User: A phenylalanine stands out on one strand of my target, an ABC transporter permease from Priestia, with arginines and loops nearby. I have a 74-residue helical minibinder for this site.

Target sequence, possibly a single domain: MRKRRNEGQSTPWFNNQSEGVNLIANSSTSSAFRAVNITAQQPITVENLTKVSYPNEEFDIRNEYSPNVSTFIPQENGVYSITGSVFFVPANAAINHRLSVFIFVNNVERARVDSFFVGGIAGGVNHTASVNTILQLQASDQVEVFVLTRGVSGIIQFDDEGTHFEAARVPSPTT

Starting binder: MDDKFNDHEVMDAFLDLSMEYFKKRGLEGSIDGSAPLTPEELEEYEKAMEILYEALKKGRSKKFVKKLKRLLGL

In silico complex, binder last:
Amino acid sequence: MRKRRNEGQSTPWFNNQSEGVNLIANSSTSSAFRAVNITAQQPITVENLTKVSYPNEEFDIRNEYSPNVSTFIPQENGVYSITGSVFFVPANAAINHRLSVFIFVNNVERARVDSFFVGGIAGGVNHTASVNTILQLQASDQVEVFVLTRGVSGIIQFDDEGTHFEAARVPSPTT
Amino acid sequence: MDDKFNDHEVMDAFLDLSMEYFKKRGLEGSIDGSAPLTPEELEEYEKAMEILYEALKKGRSKKFVKKLKRLLGL
């Protein structure tokens, strides 16, 4: 006799459609933030992997962003759309250099973009670089943006159009 | 095992050798912007970088990087 009279086990698997609808409804959680830097230039030393500062919170629906450490800490498991962007100004635009922008989760690189800049380009060249990704995250994960410049030192300019960090939870299960 | 550099490795070698170029010539101030290149220094830099990059794209190996450094006095 393999019939399970344990009402908890036999009932849940028979209600998969009902539980599926409940899971979709329960996983519909508003979560989004956007942070920028409109306060101060951030120095970036050549060859030095550096966490980007986004000290100015534009909005934060669930209070998941910590501006003083520029860290996004989701409250719920789920799938998140994430963007990190910097407006980089090289100390010398005349020399070849590469800028890398990273999304880190718990100190592990999860996404990057590399931008190579050919020297000798006249001043006023816009060096905006963005990394965009979709990641499955767990509650309490620490999500941060890092940069690395090679060939030249520089700064990240305070600029809300080019220097911003945001994420939004897409519809996804919490388990 | 493939010893050839992929495009990322070529670019990394190029940037490494570019940094050595500045060190060998005492031009590190251009990296942090404290001492910009003169027009003559910039012209020489651009020629050297073009030669270096084209050679790295062709050779694509650690062994070729060593040979290229010897030939170019880097």
């Amino acid at each position: 006799m393999r019939k399970r009279r344990n009402e908890g086990q036999s009932t849940p698997w028979f209600n998969n459609q009902s539980e599926g609808v409940n899971l979709i409804a329960n996983s519909s959680t508003s979560s989004a933030f956007r942070a920028v830097n409109i306060t101060a230039q951030q120095p970036i030393t050549v060859e030095n992997l550096t966490k980007v500062s986004y000290p100015n919170e534009e909005f934060d629906i669930r209070n998941e962003y910590s501006p003083n450490v520029s860290t996004f800490i989701p409250q719920e498991n789920g799938v998140y759309s994430i963007t990190g962007s910097v407006f980089f100004v090289p100390a010398n635009a005349a020399i070849n250099h590469r800028l890398s922008v990273f999304i880190f989760v718990n100190n592990v690189e999860r996404a990057r973009v590399d931008s190579f800049f050919v020297g000798g380009i006249a001043g006023g060249v816009n060096h905006t670089a963005s990394v965009n990704t979709i990641l499955q995250l767990q509650a309490s994960d620490q999500v941060e943006v890092f940069v690395l410049t090679r060939g030249v030192s520089g700064i990240i300019q305070f600029d809300d159009e080019g220097t911003h960090f945001e994420a939004a939870r897409v519809p996804s299960p919490t388990t | 095992m493939d010893d050839k550099f992929n495009d990322h490795e070529v670019m990394d070698a190029f940037l490494d050798l570019s940094m050595e170029y500045f060190k060998k010539r005492g031009l590190e101030g251009s990296i942090d912007g404290s001492a910009p290149l003169t027009p003559e220094e910039l012209e020489e830099y651009e020629k050297a970088m073009e030669i270096l990059y084209e050679a790295l794209k062709k050779g694509r190996s650690k062994k070729f990087v060593k040979k290229l450094k010897r030939l170019l006095g880097l």

How does the binder sit, and how are edits judged?

Expert: All structures and outcomes here are computed predictions, with no lab measurement behind them. That phenylalanine is the target's F116. The binder's first helix lies across it, while binder D12 and D16 form salt bridges with the target's arginines. The second and third helices reach the target's loops.

User: Compare L15I with the starting design: which is predicted to bind more tightly?

Expert: The L15I variant, which becomes the current lead. In the first helix, L15 rests against the target's H97, R98, F116 and R150. Isoleucine trades R98 for N96, and binder H8 and D12 settle onto target F116, with M11 reaching V118. Binder F14 leaves F116, and S30 loses a hydrogen bond to target N92. Branching closer to the backbone may seat the helix more snugly.

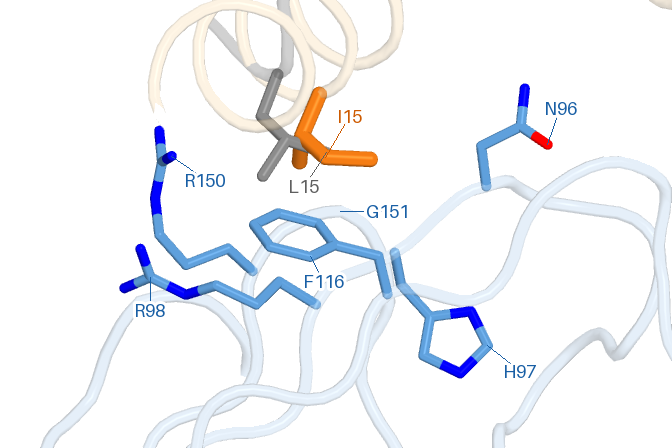
L15I with target N96, H97, R98, F116, R150 and G151; close-ups show the old side chain in gray, the new in orange and target residues in blue. Here and below, any dashes link polar atoms that lie close in one sampled model; a bond that most other predictions lack is treated as absent in the text.

User: Sort L37F into a bin: stronger binder, weaker binder or no change.

Expert: Weaker binder, by prediction, so L37 stays. This loop leucine only grazes the target's N92, whereas phenylalanine lies against A94 and I95. Binder S30 regains its bond to N92, but M19 loses target E47. The contacts don't clearly explain the decline.

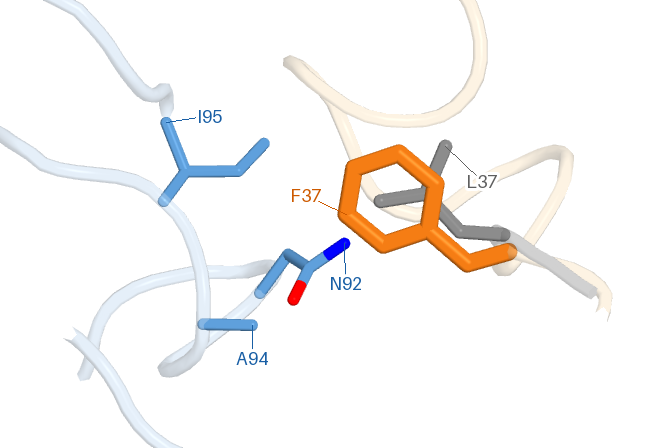
L37F near target N92, A94 and I95.

User: Is the binder worse than the current lead after F14L, S30G and E46Q together?

Expert: No, it is predicted to bind better, and all three carry forward. In the first helix, L14 keeps the phenylalanine's contact with target V118 but releases N96. In the second, G30 brushes the target loops much as serine does. In the third, Q46 skims target A94 and G120, where glutamate has no steady partner. Binder I15 gains target R98 and L42 gains A94, while Y45 loses a hydrogen bond to N96. No single edit can take the credit.

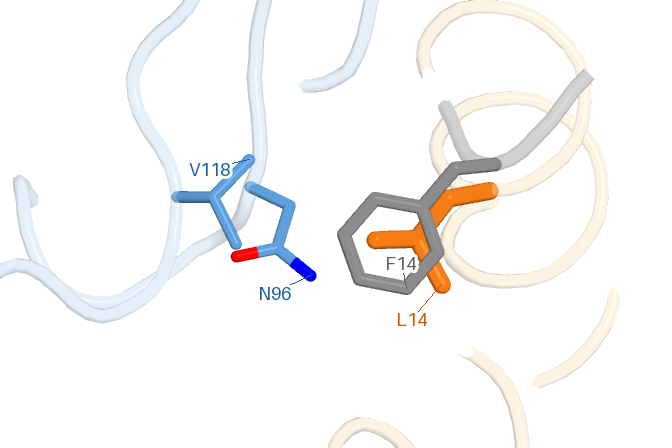
F14L beside target N96 and V118.

User: Which binds more tightly, Y45Q or the current lead?

Expert: The current lead, by a large predicted margin. Y45, in the third helix, leans on the target's I95 and hydrogen-bonds to the backbone of N96. With glutamine, the complex has no reliable placement, so new contacts can't be read. Glutamine can hydrogen-bond too, which suggests that tyrosine's reach and broad ring matter.

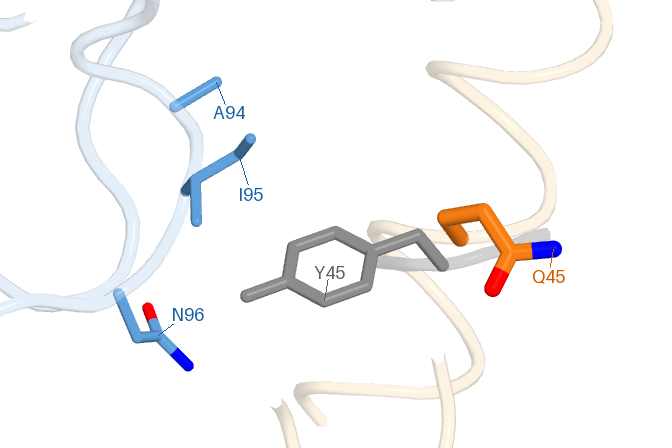
Y45Q, laid onto the earlier design's pose, with target A94, I95 and N96.

User: Which bin takes the combination of H8Y, S18E and I31L?

Expert: Much weaker binder in the prediction, so the set is dropped. Y8 extends histidine's contacts with target D114 and F116 to include R98. Also in the first helix, E18 presses on target I95 and N96 and hydrogen-bonds to N96, where serine hardly reaches. In the second helix, L31 keeps a backbone pairing with target S153 but loses isoleucine's grip on V46 and V152. Binder M11 and L14 also leave target V118. The lost nonpolar packing may outweigh the new hydrogen bonds, though the blame can't be assigned to one edit.

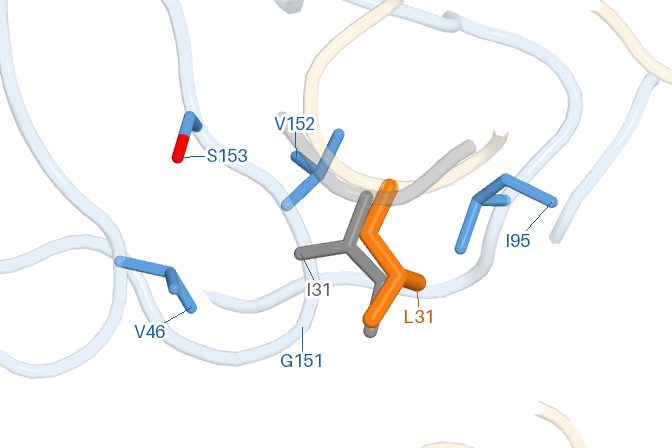
I31L among target V46, I95, G151, V152 and S153.

User: Does D12E make a worse binder than the current lead?

Expert: No, predicted binding is about the same, and D12 stays. Both acids bridge from the first helix to the target's R98 and R150 and touch F116. The longer glutamate also rests on R98, without evident benefit. Negative charge plausibly matters more here than length.

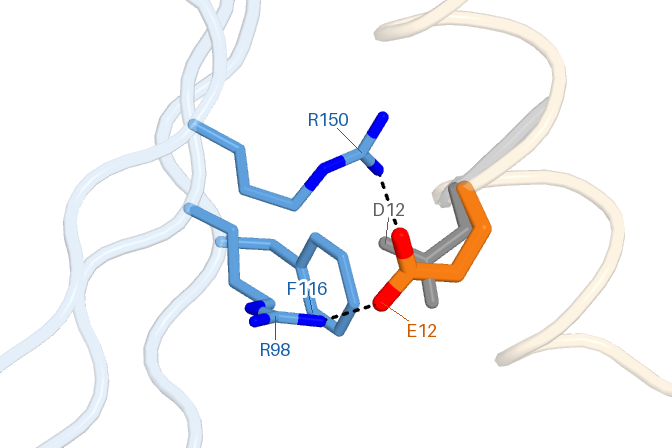
D12E facing target R98, F116 and R150.

User: Compare H8Y alone with the current lead: which binds more tightly?

Expert: The H8Y variant is predicted to, and it becomes the current lead. Histidine hydrogen-bonds to target D114 and touches F116. Tyrosine keeps both, lies against R98 and D114, and adds a hydrogen bond to R112. Binder Y45 regains its bond to target N96, and Y53 meets V118, so the benefit may be spread across the interface. The earlier triple's loss therefore probably comes from S18E, I31L or the combination.

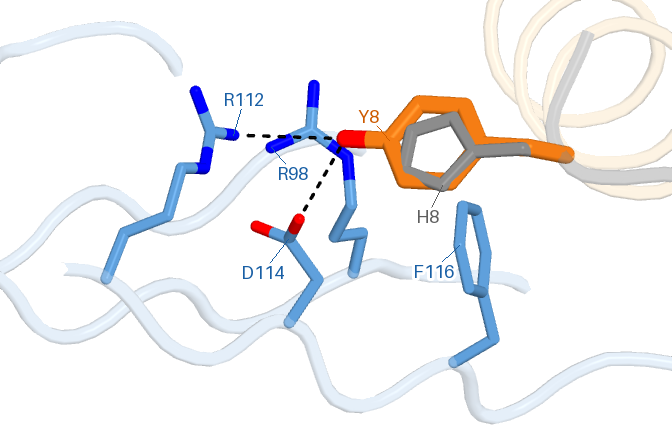
H8Y with target R98, R112, D114 and F116.

User: Stronger, weaker or no change for I15N?

Expert: Far weaker predicted binding, so I15 stays. Isoleucine nestles among the target's N96, H97, R98, F116, V118 and R150, and with asparagine no dependable pose emerges. Burying a polar amide in this largely nonpolar packing role probably costs too much.

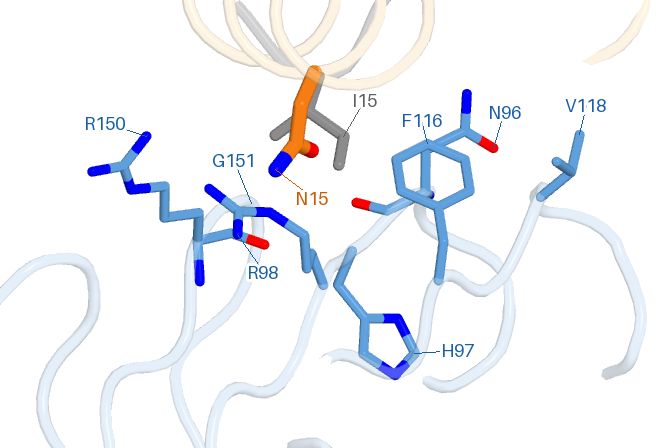
I15N amid target N96, H97, R98, F116, V118, R150 and G151.

User: Is the binder worse after M19F?

Expert: Yes, it is expected to bind worse, so M19 remains. Methionine reaches from the first helix to the target's E47 and G151, while phenylalanine finds no lasting contact. Binder I31 and D32 each lose a backbone hydrogen bond to target S153. A rigid ring may fit poorly where a flexible chain can bend into place.

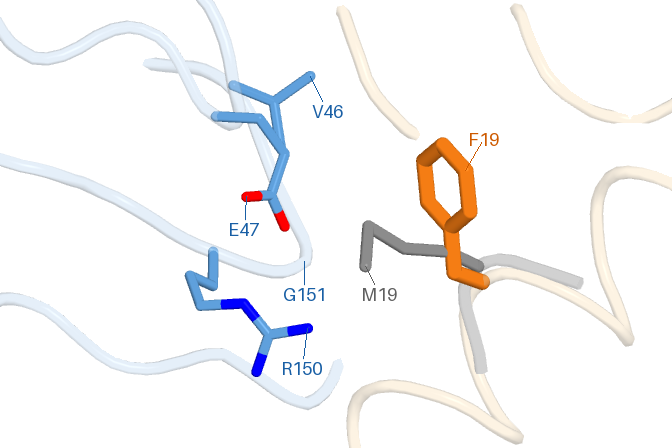
M19F near target V46, E47, R150 and G151.

User: Between I15T and the current lead, which is tighter?

Expert: The current lead is predicted to be far tighter. Of isoleucine's partners, threonine retains only target R150. Binder Y8 gains a hydrogen bond to target R98, but I31 and D32 lose bonds to S153, and Y45 loses one to N96. Threonine branches like isoleucine but is smaller and polar, so together with asparagine it points to a need for hydrophobic bulk.

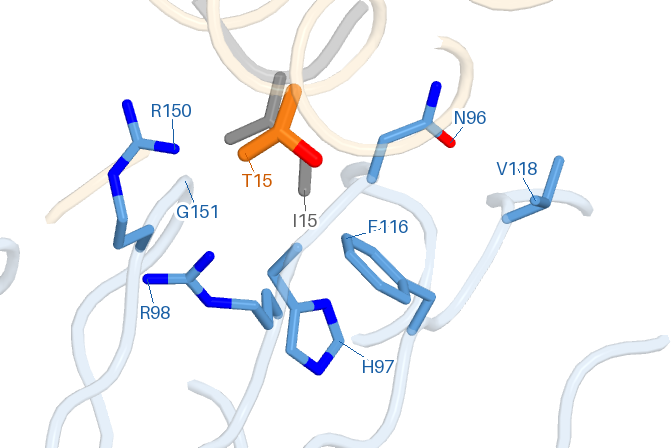
I15T with target N96, H97, R98, F116, V118, R150 and G151.

User: Into which bin does Y8E go?

Expert: No change in predicted binding, and Y8 is kept. Glutamate still touches target F116, but gives up tyrosine's hydrogen bonds and its packing on R98, and brings a negative charge near D114. Binder I31 and D32 also lose bonds to target S153. The contacts don't explain this tolerance, which cautions against treating tyrosine's particular bonds as essential.

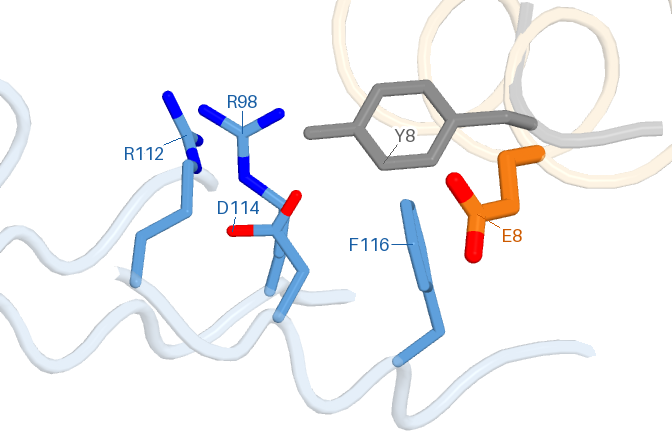
Y8E beside target R98, R112, D114 and F116.

User: Does I31R leave the binder worse than the current lead?

Expert: Yes, predicted binding is weaker, so I31 stays. Arginine preserves the backbone pairing with target S153 but loses the other bond to it and the packing on V46 and V152. Binder Y45 loses a bond to target N96, and Y53 leaves V118. Leucine also misses those valines in the earlier triple, so isoleucine's shape may matter along with its hydrophobicity.

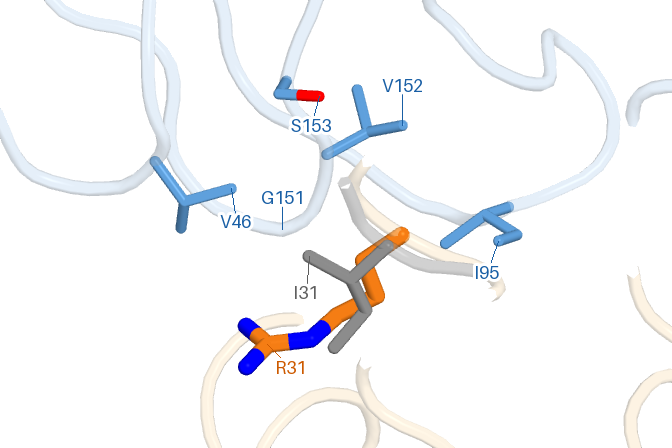
I31R near target V46, I95, G151, V152 and S153.

User: Which holds the target more tightly, G30E or the current lead?

Expert: The current lead, according to the prediction. Glycine only brushes the target's N92, I95 and V152. Glutamate hydrogen-bonds to N92 and rests on I95, but binder I31 loses target V152 and L42 loses A94. A larger side chain may gain its own contacts by nudging other hydrophobic groups away.

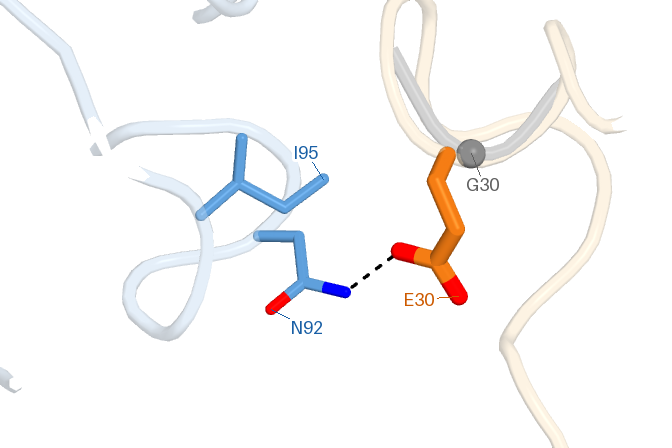
G30E beside target N92 and I95.

User: How would you sort L14N?

Expert: As a much weaker predicted binder, so L14 stays. Asparagine swaps leucine's packing on target V118 for a hydrogen bond to N96. Binder M19 gains target V46, but Y8 loses its packing on R98 and D114 and its bond to R112. Both phenylalanine and leucine cover V118, suggesting that a nonpolar group here steadies the first helix.

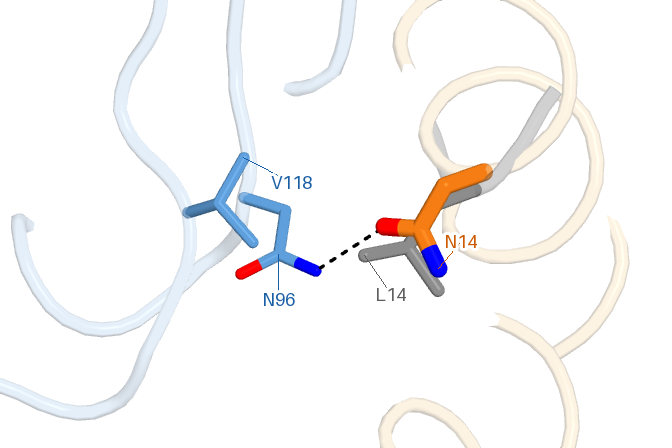
L14N with target N96 and V118.

User: Is the binder worse after Q46S?

Expert: No, it is predicted to bind about the same, and Q46 is retained. Glutamine merely skims the target's A94 and G120, and serine has no consistent contact, so there seems little to lose.

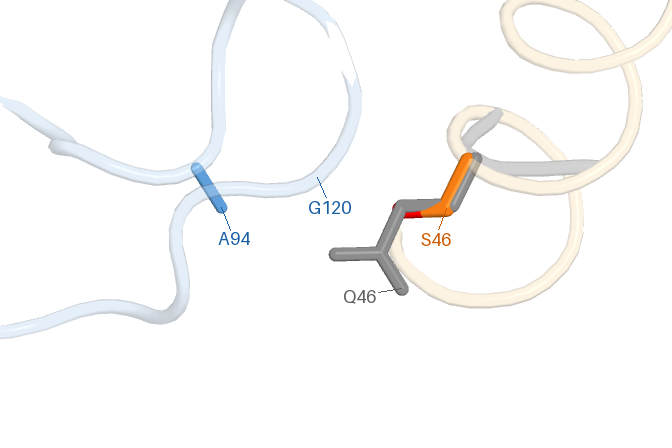
Q46S near target A94 and G120.

User: Which design is best overall, and what does this target want?

Expert: The best carries H8Y, F14L, L15I, S30G and E46Q. It has a confidently modelled interface and is predicted to bind far better than the start.

Final binder: MDDKFNDYEVMDALIDLSMEYFKKRGLEGGIDGSAPLTPEELEEYQKAMEILYEALKKGRSKKFVKKLKRLLGL

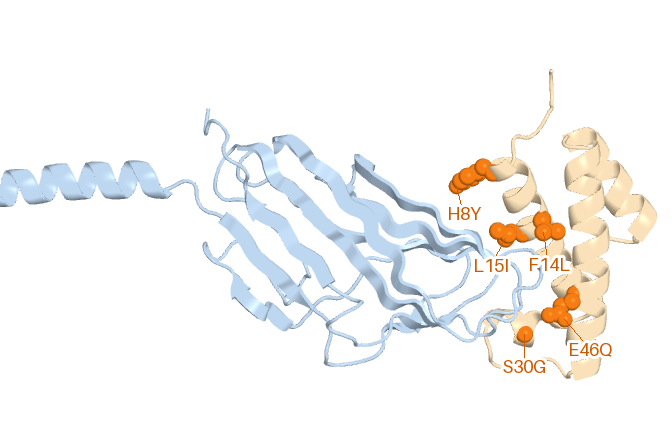
The whole final complex, with the target in pale blue, the binder in pale orange and side chains that differ from the start as orange spheres.

The predictions favor a hydrophobic center on the binder's first helix: isoleucine at 15 against the target's F116 and its neighbors, leucine at 14 on V118, and M11 touching both. Beside it, either acid at binder position 12 pairs with target R98 and R150, and the untested D16 also pairs with R150. Tyrosine at binder position 8 improves on histidine, though glutamate does about as well.

Toward the target's loops, the predictions favor the binder's flexible M19 near G151, I31 against V46 and V152 with its backbone paired to S153, and Y45 on I95 and N96. Binder position 46 accepts glutamine or serine.

They disfavor small polar residues at binder positions 14 and 15, glutamine at 45, arginine at 31, glutamate at 30, and phenylalanine at 19 or 37. On this target, an added hydrogen bond is generally not predicted to repay lost hydrophobic packing.